Scientist: A phenylalanine on a target helix sits amid a broad patch of leucines, isoleucines and valines. This is our site on a GAF domain-containing protein from Planktothricoides, and the binder is a 67-residue minibinder.

Target sequence: MQEITQVFSLILNLERASILFYNQNNSASFCANLYELTPNQHSQGYELSFSDYPKYFQALESEKCMVVYDAKQDPKTTEFTETYLTPLLISSMLDVPIHLKGEIKGVICI

Starting binder: DALNILRKLLKYVKKNGRDVDEIIDLGMSLMKEEYDMSEKDIIILIGFLKAFAAKNGKLDEYDFDFN

Co-folded model of the target and the binder:
Amino acid sequence: MQEITQVFSLILNLERASILFYNQNNSASFCANLYELTPNQHSQGYELSFSDYPKYFQALESEKCMVVYDAKQDPKTTEFTETYLTPLLISSMLDVPIHLKGEIKGVICI
Amino acid sequence: DALNILRKLLKYVKKNGRDVDEIIDLGMSLMKEEYDMSEKDIIILIGFLKAFAAKNGKLDEYDFDFN
Repeated sequence: MQEITQVFSLILNLERASILFYNQNNSASFCANLYELTPNQHSQGYELSFSDYPKYFQALESEKCMVVYDAKQDPKTTEFTETYLTPLLISSMLDVPIHLKGEIKGVICI
Repeated sequence: DALNILRKLLKYVKKNGRDVDEIIDLGMSLMKEEYDMSEKDIIILIGFLKAFAAKNGKLDEYDFDFN
């Protein structure tokens, strides 16, 4: 998984790349890996409960791609400010849901 | 597996540049040649191609539905 997110970053010229897999009940997602280019660091193993981030996961259900220019101010993503955006110096988000057989099974977060 | 396909795409990018349509077409072709890809491998590869298309303003030009 670590090499996969690095290749994402290399091909797409990204400062970070992460892959989240939805659980079978569609109640939480699991971060399989997050790669940060500048510190050259990987993190993994954290879970995002949909009940803790309801606006974000609800928006993912209705959009082909979630583009957020100012993630700390946007109501879809402001809930991540203290735990994700500020610590990783993130100002914008592009989150791409992946559907298999009509259901979201994962998200690519860049 | 997804990593082998991604390595082939990276090699292509290093040699030929980041032409969006060429990379998406190559990625889709390589996926069609793979037998027995896991669900996670499919999610990874489709996610990559969708993210690449989306970043370059071409998401609506491609069908990323895999049945």

How do they meet?

Colleague: Every structure and outcome here is a prediction, not a measurement. The binder's first helix lies along the target's helical stretch from E3 to I11. Its third helix covers the target's F8, L12, F21 and the strand from V96 to L100. This design is our initial baseline.

Scientist: Could K50M, F52N and D60L cost the binder some of its grip?

Colleague: Yes, the predicted grip loosens drastically, leaving no reliable pose. In the baseline, K50 hydrogen-bonds to the backbone of target P97, F52 rests on target L12, and D60 forms a salt bridge with target K64. Each replacement removes the chemistry suited to its partner, so the blame cannot be apportioned.

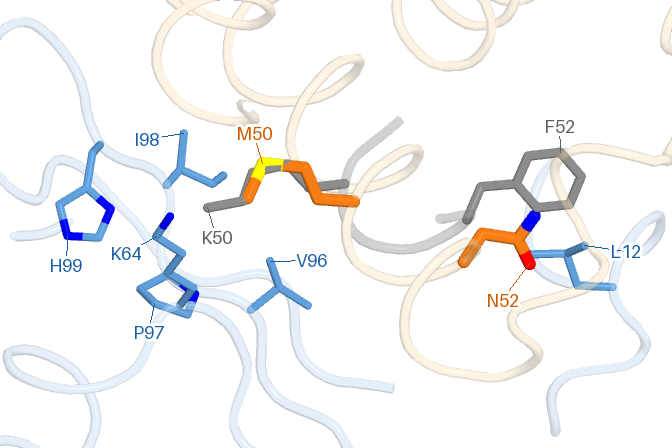
K50M and F52N near target L12, V96 and P97, with old side chains gray, new ones orange and target residues blue. Only one of the repeated predictions is pictured each time, with dashes for its possible hydrogen bonds; the discussion ignores those that don't recur across predictions.

Scientist: How does the variant with K8R and L9I fare?

Colleague: About equally, by prediction. Binder position 8 makes no lasting contact either way. I9 leans on target I11, which L9 only grazes, without evident benefit.

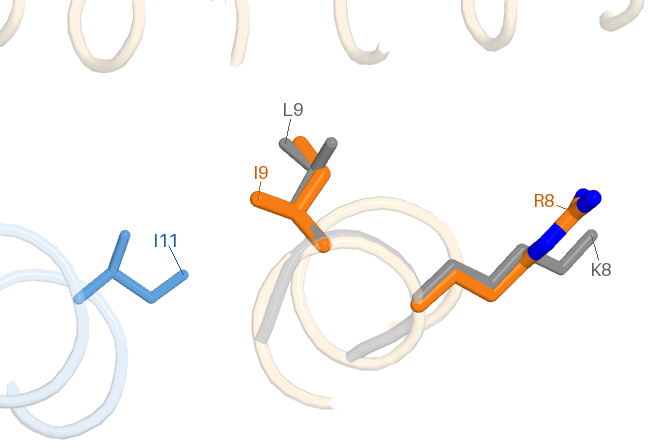
L9I and K8R, with target I11.

Scientist: Do R18K and F52W make the association less stable?

Colleague: No, computed stability is about the same. Lysine keeps this binder loop's hydrogen bonds to the backbone of target L10 and I11 but loses the one to N13. Tryptophan reaches target I11 as well as L12, so there seems to be room for a larger ring.

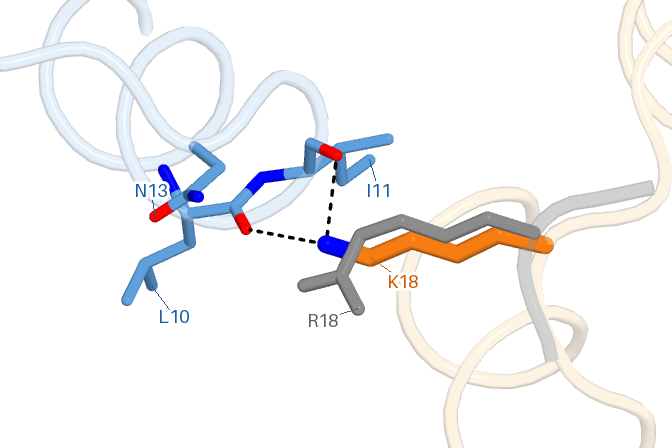
R18K beside target L10, I11 and N13.

Scientist: In which direction does I43V push binding?

Colleague: Nowhere; predicted binding stays put. The shorter side chain on the third helix gives up target K105 but retains F21, I98 and L100, probably the partners that matter more.

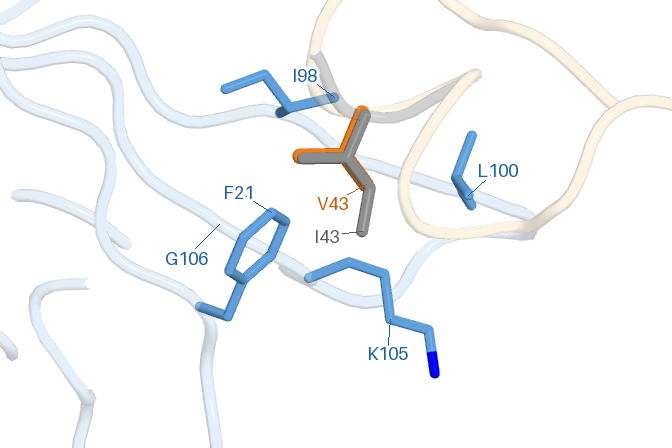
I43V among target F21, I98, L100 and K105.

Scientist: Could A51N with F52L weaken the grip?

Colleague: Yes, severely, and the model finds no convincing arrangement. Binder A51 sits just within reach of target L12, V96, I108 and I110. An amide would plausibly lack hydrogen-bond partners in that greasy hollow, though the neighboring loss of a ring against L12 may contribute.

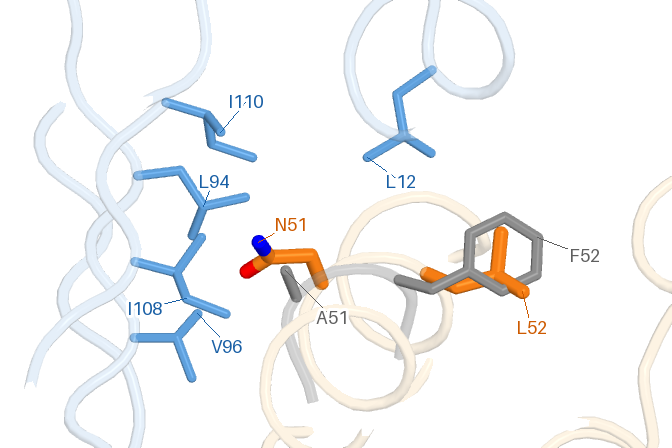
A51N and F52L near target L12, V96, I108 and I110.

Scientist: How do L3I and L9I compare with the baseline?

Colleague: They are predicted to fare about equally. On the first helix, I3 meets target E3 and I4 just as leucine does, and I9 merely brushes target I11.

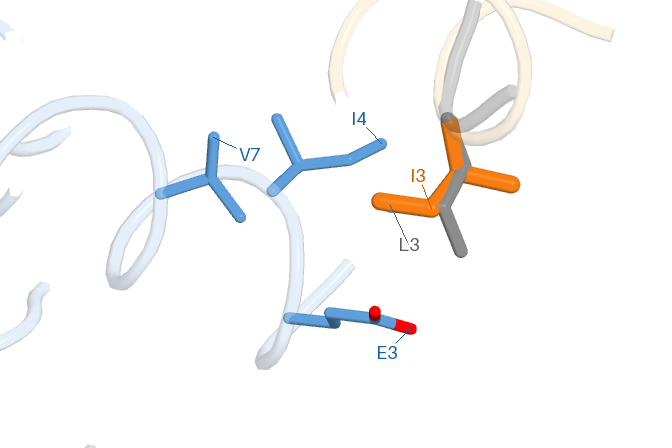
L3I beside target E3, I4 and V7.

Scientist: Do A51T and F66Y destabilize the association?

Colleague: No, the modelled association becomes more stable, and this is the new baseline. T51 settles against target L12, V96, I108 and I110, which alanine hardly reaches; its small branched side chain probably fills the hollow. In the binder's tail, Y66 lies against target L100 and makes backbone-to-backbone hydrogen bonds with H99 and K101, where phenylalanine only skims the surface. Those bonds reflect the tail's placement and do not use the new hydroxyl. Either mutation could account for the gain.

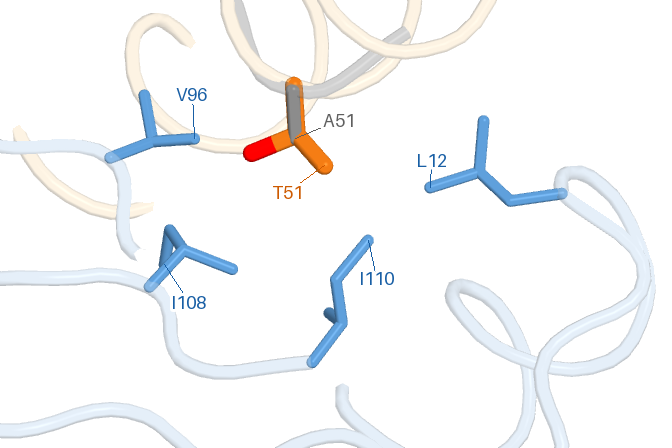
A51T among target L12, V96, I108 and I110.

Scientist: Which way do K40R and A54V move binding?

Colleague: Neither way, in the prediction. Binder position 40 stays on target F21, and V54 engages target C65 and L94, which alanine scarcely reaches. Meanwhile binder I43 loses target I98 and T51 loses I110, so gains and losses may cancel.

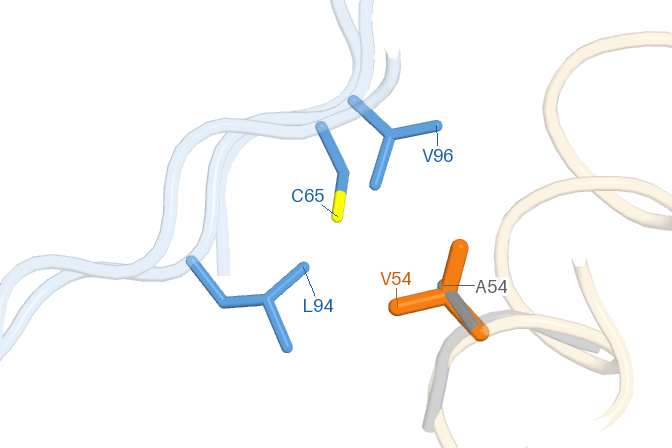
A54V near target C65, L94 and V96.

Scientist: Could K40Y and K50W cost some grip?

Colleague: Yes, the predicted grip loosens. Y40 still meets target F21 and W50 still meets V96, but lysine's hydrogen bonds to the backbone of target K64 and P97 vanish. Its flexible, amine-tipped chain seems better suited to reaching those carbonyls. That fits the K50M step too, although neither step isolates position 50.

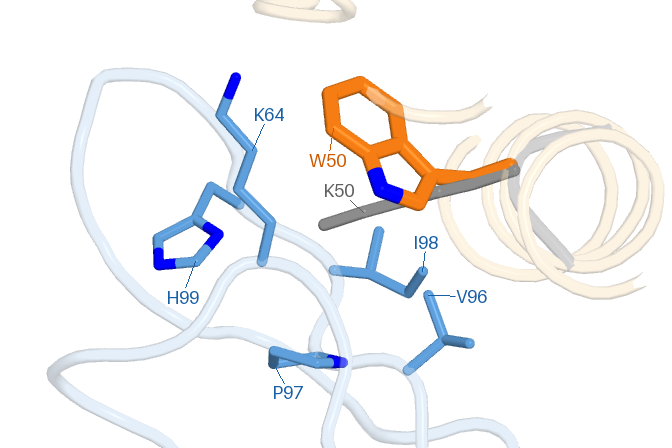
K50W near target K64, V96 and P97.

Scientist: How does E39K fare?

Colleague: About as well as the baseline, the model says. Binder position 39 keeps target L100 and now touches K105, bringing like charges together. Flexible lysines may be able to keep their tips apart.

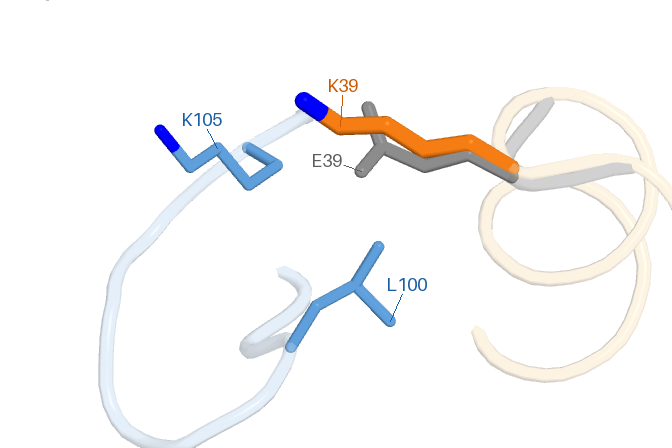
E39K beside target L100 and K105.

Scientist: Does D1S make the association less stable?

Colleague: No, it is predicted to become more stable, so S1 joins the baseline. Neither residue at the binder's N-terminus holds a lasting contact with the target, and the contacts leave this gain unexplained.

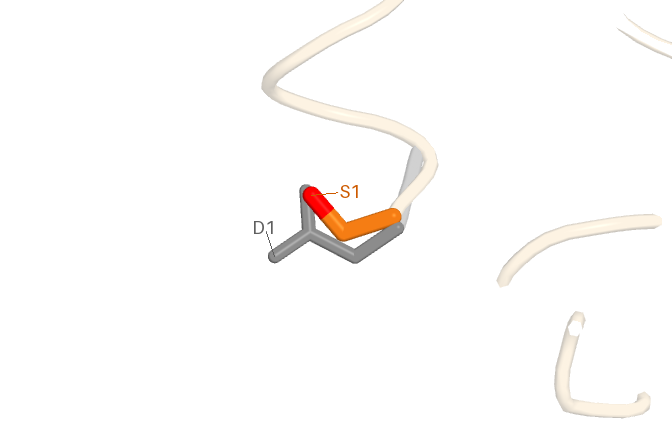
D1S, with no target residue close enough to draw.

Scientist: Where do R18N and E34D push binding?

Colleague: Computed binding stays put. N18 loses arginine's hydrogen bonds to the backbone of target L10 and I11, suggesting they are dispensable. Binder position 34 stays clear of the target.

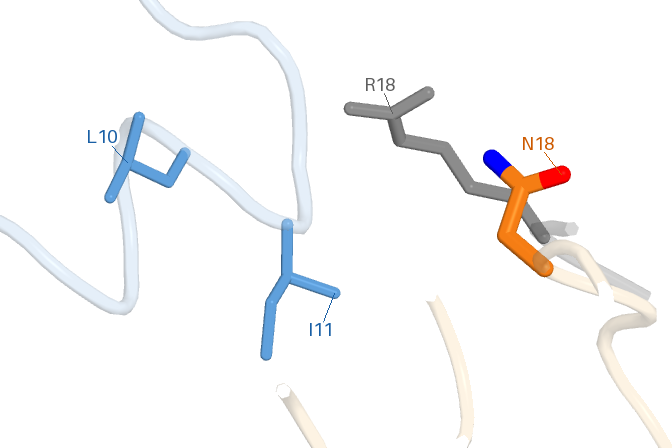
R18N near target L10 and I11.

Scientist: Could L10R in the binder loosen its hold?

Colleague: No, the predicted hold stays as before. Leucine covers target V7, L10 and I11, while arginine keeps only I11. This part of the first helix appears forgiving.

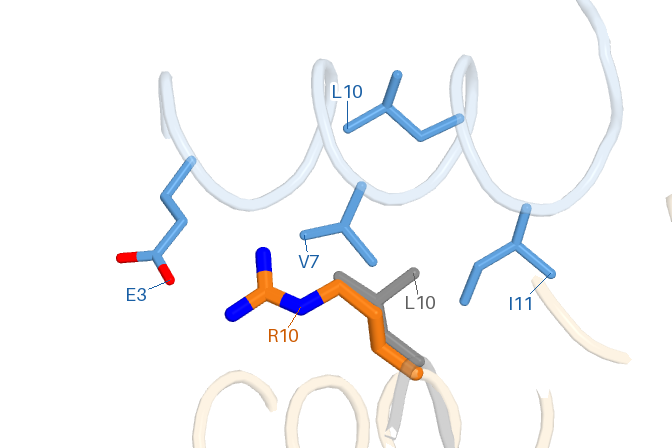
Binder L10R near target V7, L10 and I11.

Scientist: How does the combination of D25S, K40R and K55I do?

Colleague: It is expected to fare about equally. Binder position 25 makes no sustained contact, and R40 stays on target F21. I55 adds target L12 to lysine's partners, L14 and I110, so a charge seems unnecessary there.

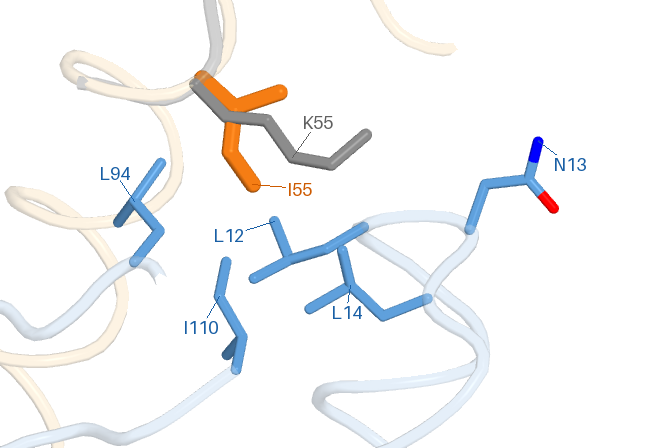
K55I among target L12, L14 and I110.

Scientist: Do F48E and T51S make the complex less stable?

Colleague: Yes, far less stable in the prediction, with no trustworthy pose. Binder F48 nestles against target F8, I11 and L12, where burying a carboxylate should be costly. Serine also drops threonine's methyl group from the hollow. I suspect the glutamate more, since the smaller alanine is tolerated at 51, but the effects are not separated.

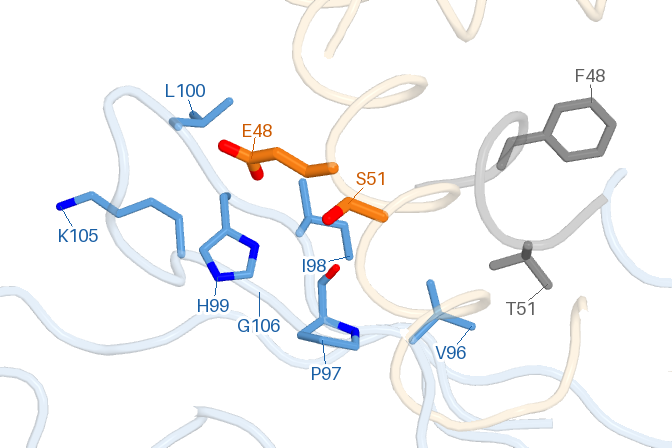
F48E and T51S laid onto the earlier design's pose, with target V96, P97, I98 and L100.

Scientist: In which direction do R7K, K40R and F52M push binding?

Colleague: Upward, by prediction, and all three enter the baseline. K7 keeps the salt bridge with target E3, R40 stays on F21, and M52 takes over against L12. With the partners unchanged, the contacts do not explain the gain or single out a mutation.

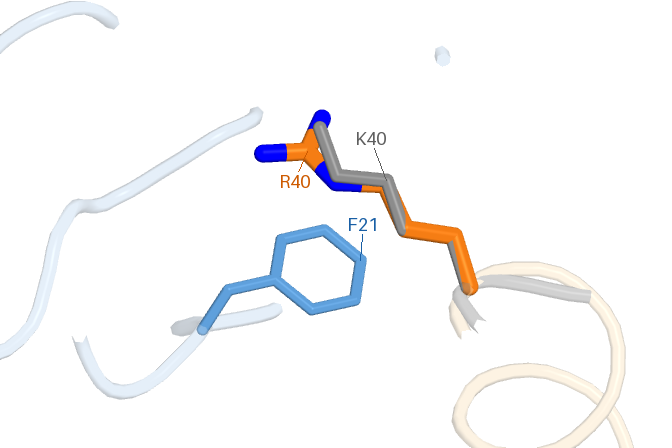
K40R beside target F21.

Scientist: Which design comes out best overall?

Colleague: That one, carrying D1S, R7K, K40R, A51T, F52M and F66Y. It is predicted to bind far better than the start, with a confidently modelled interface.

Final binder: SALNILKKLLKYVKKNGRDVDEIIDLGMSLMKEEYDMSERDIIILIGFLKTMAAKNGKLDEYDFDYN

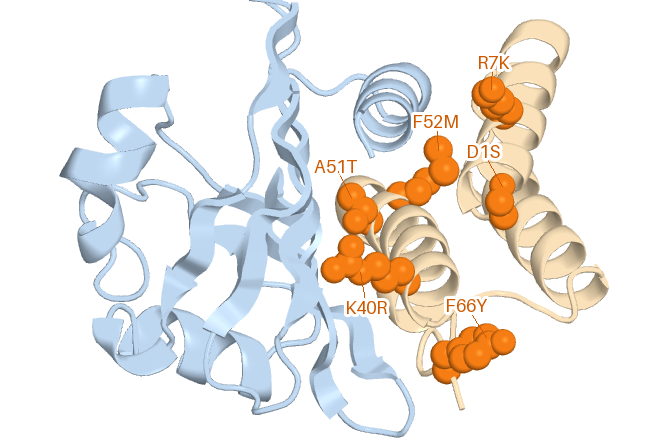
The final complex, with the target pale blue, the binder pale orange and side chains changed from the start as orange spheres.

Scientist: So what does this target want from a binder?

Colleague: The predictions favor a largely hydrophobic third helix. That means aliphatic residues at binder positions 42, 43, 44 and 46 over target F8, F21, I98 and L100, phenylalanine at 48, a small residue such as threonine at 51, and methionine or an aromatic at 52 against target L12. The first helix adds nonpolar contacts from positions 3 and 6.

Around that core, the favored design has K50 reaching the target backbone, a positive residue at 7 facing target E3, D60 facing target K64, and Y66 alongside target H99 to K101. Serine is preferred to aspartate at binder position 1, while 10, 18, 39 and 55 look tolerant. The predictions argue against a charge at 48, an amide at 51 or 52, and removing the lysine at 50, though each warning comes from mutations made in combination.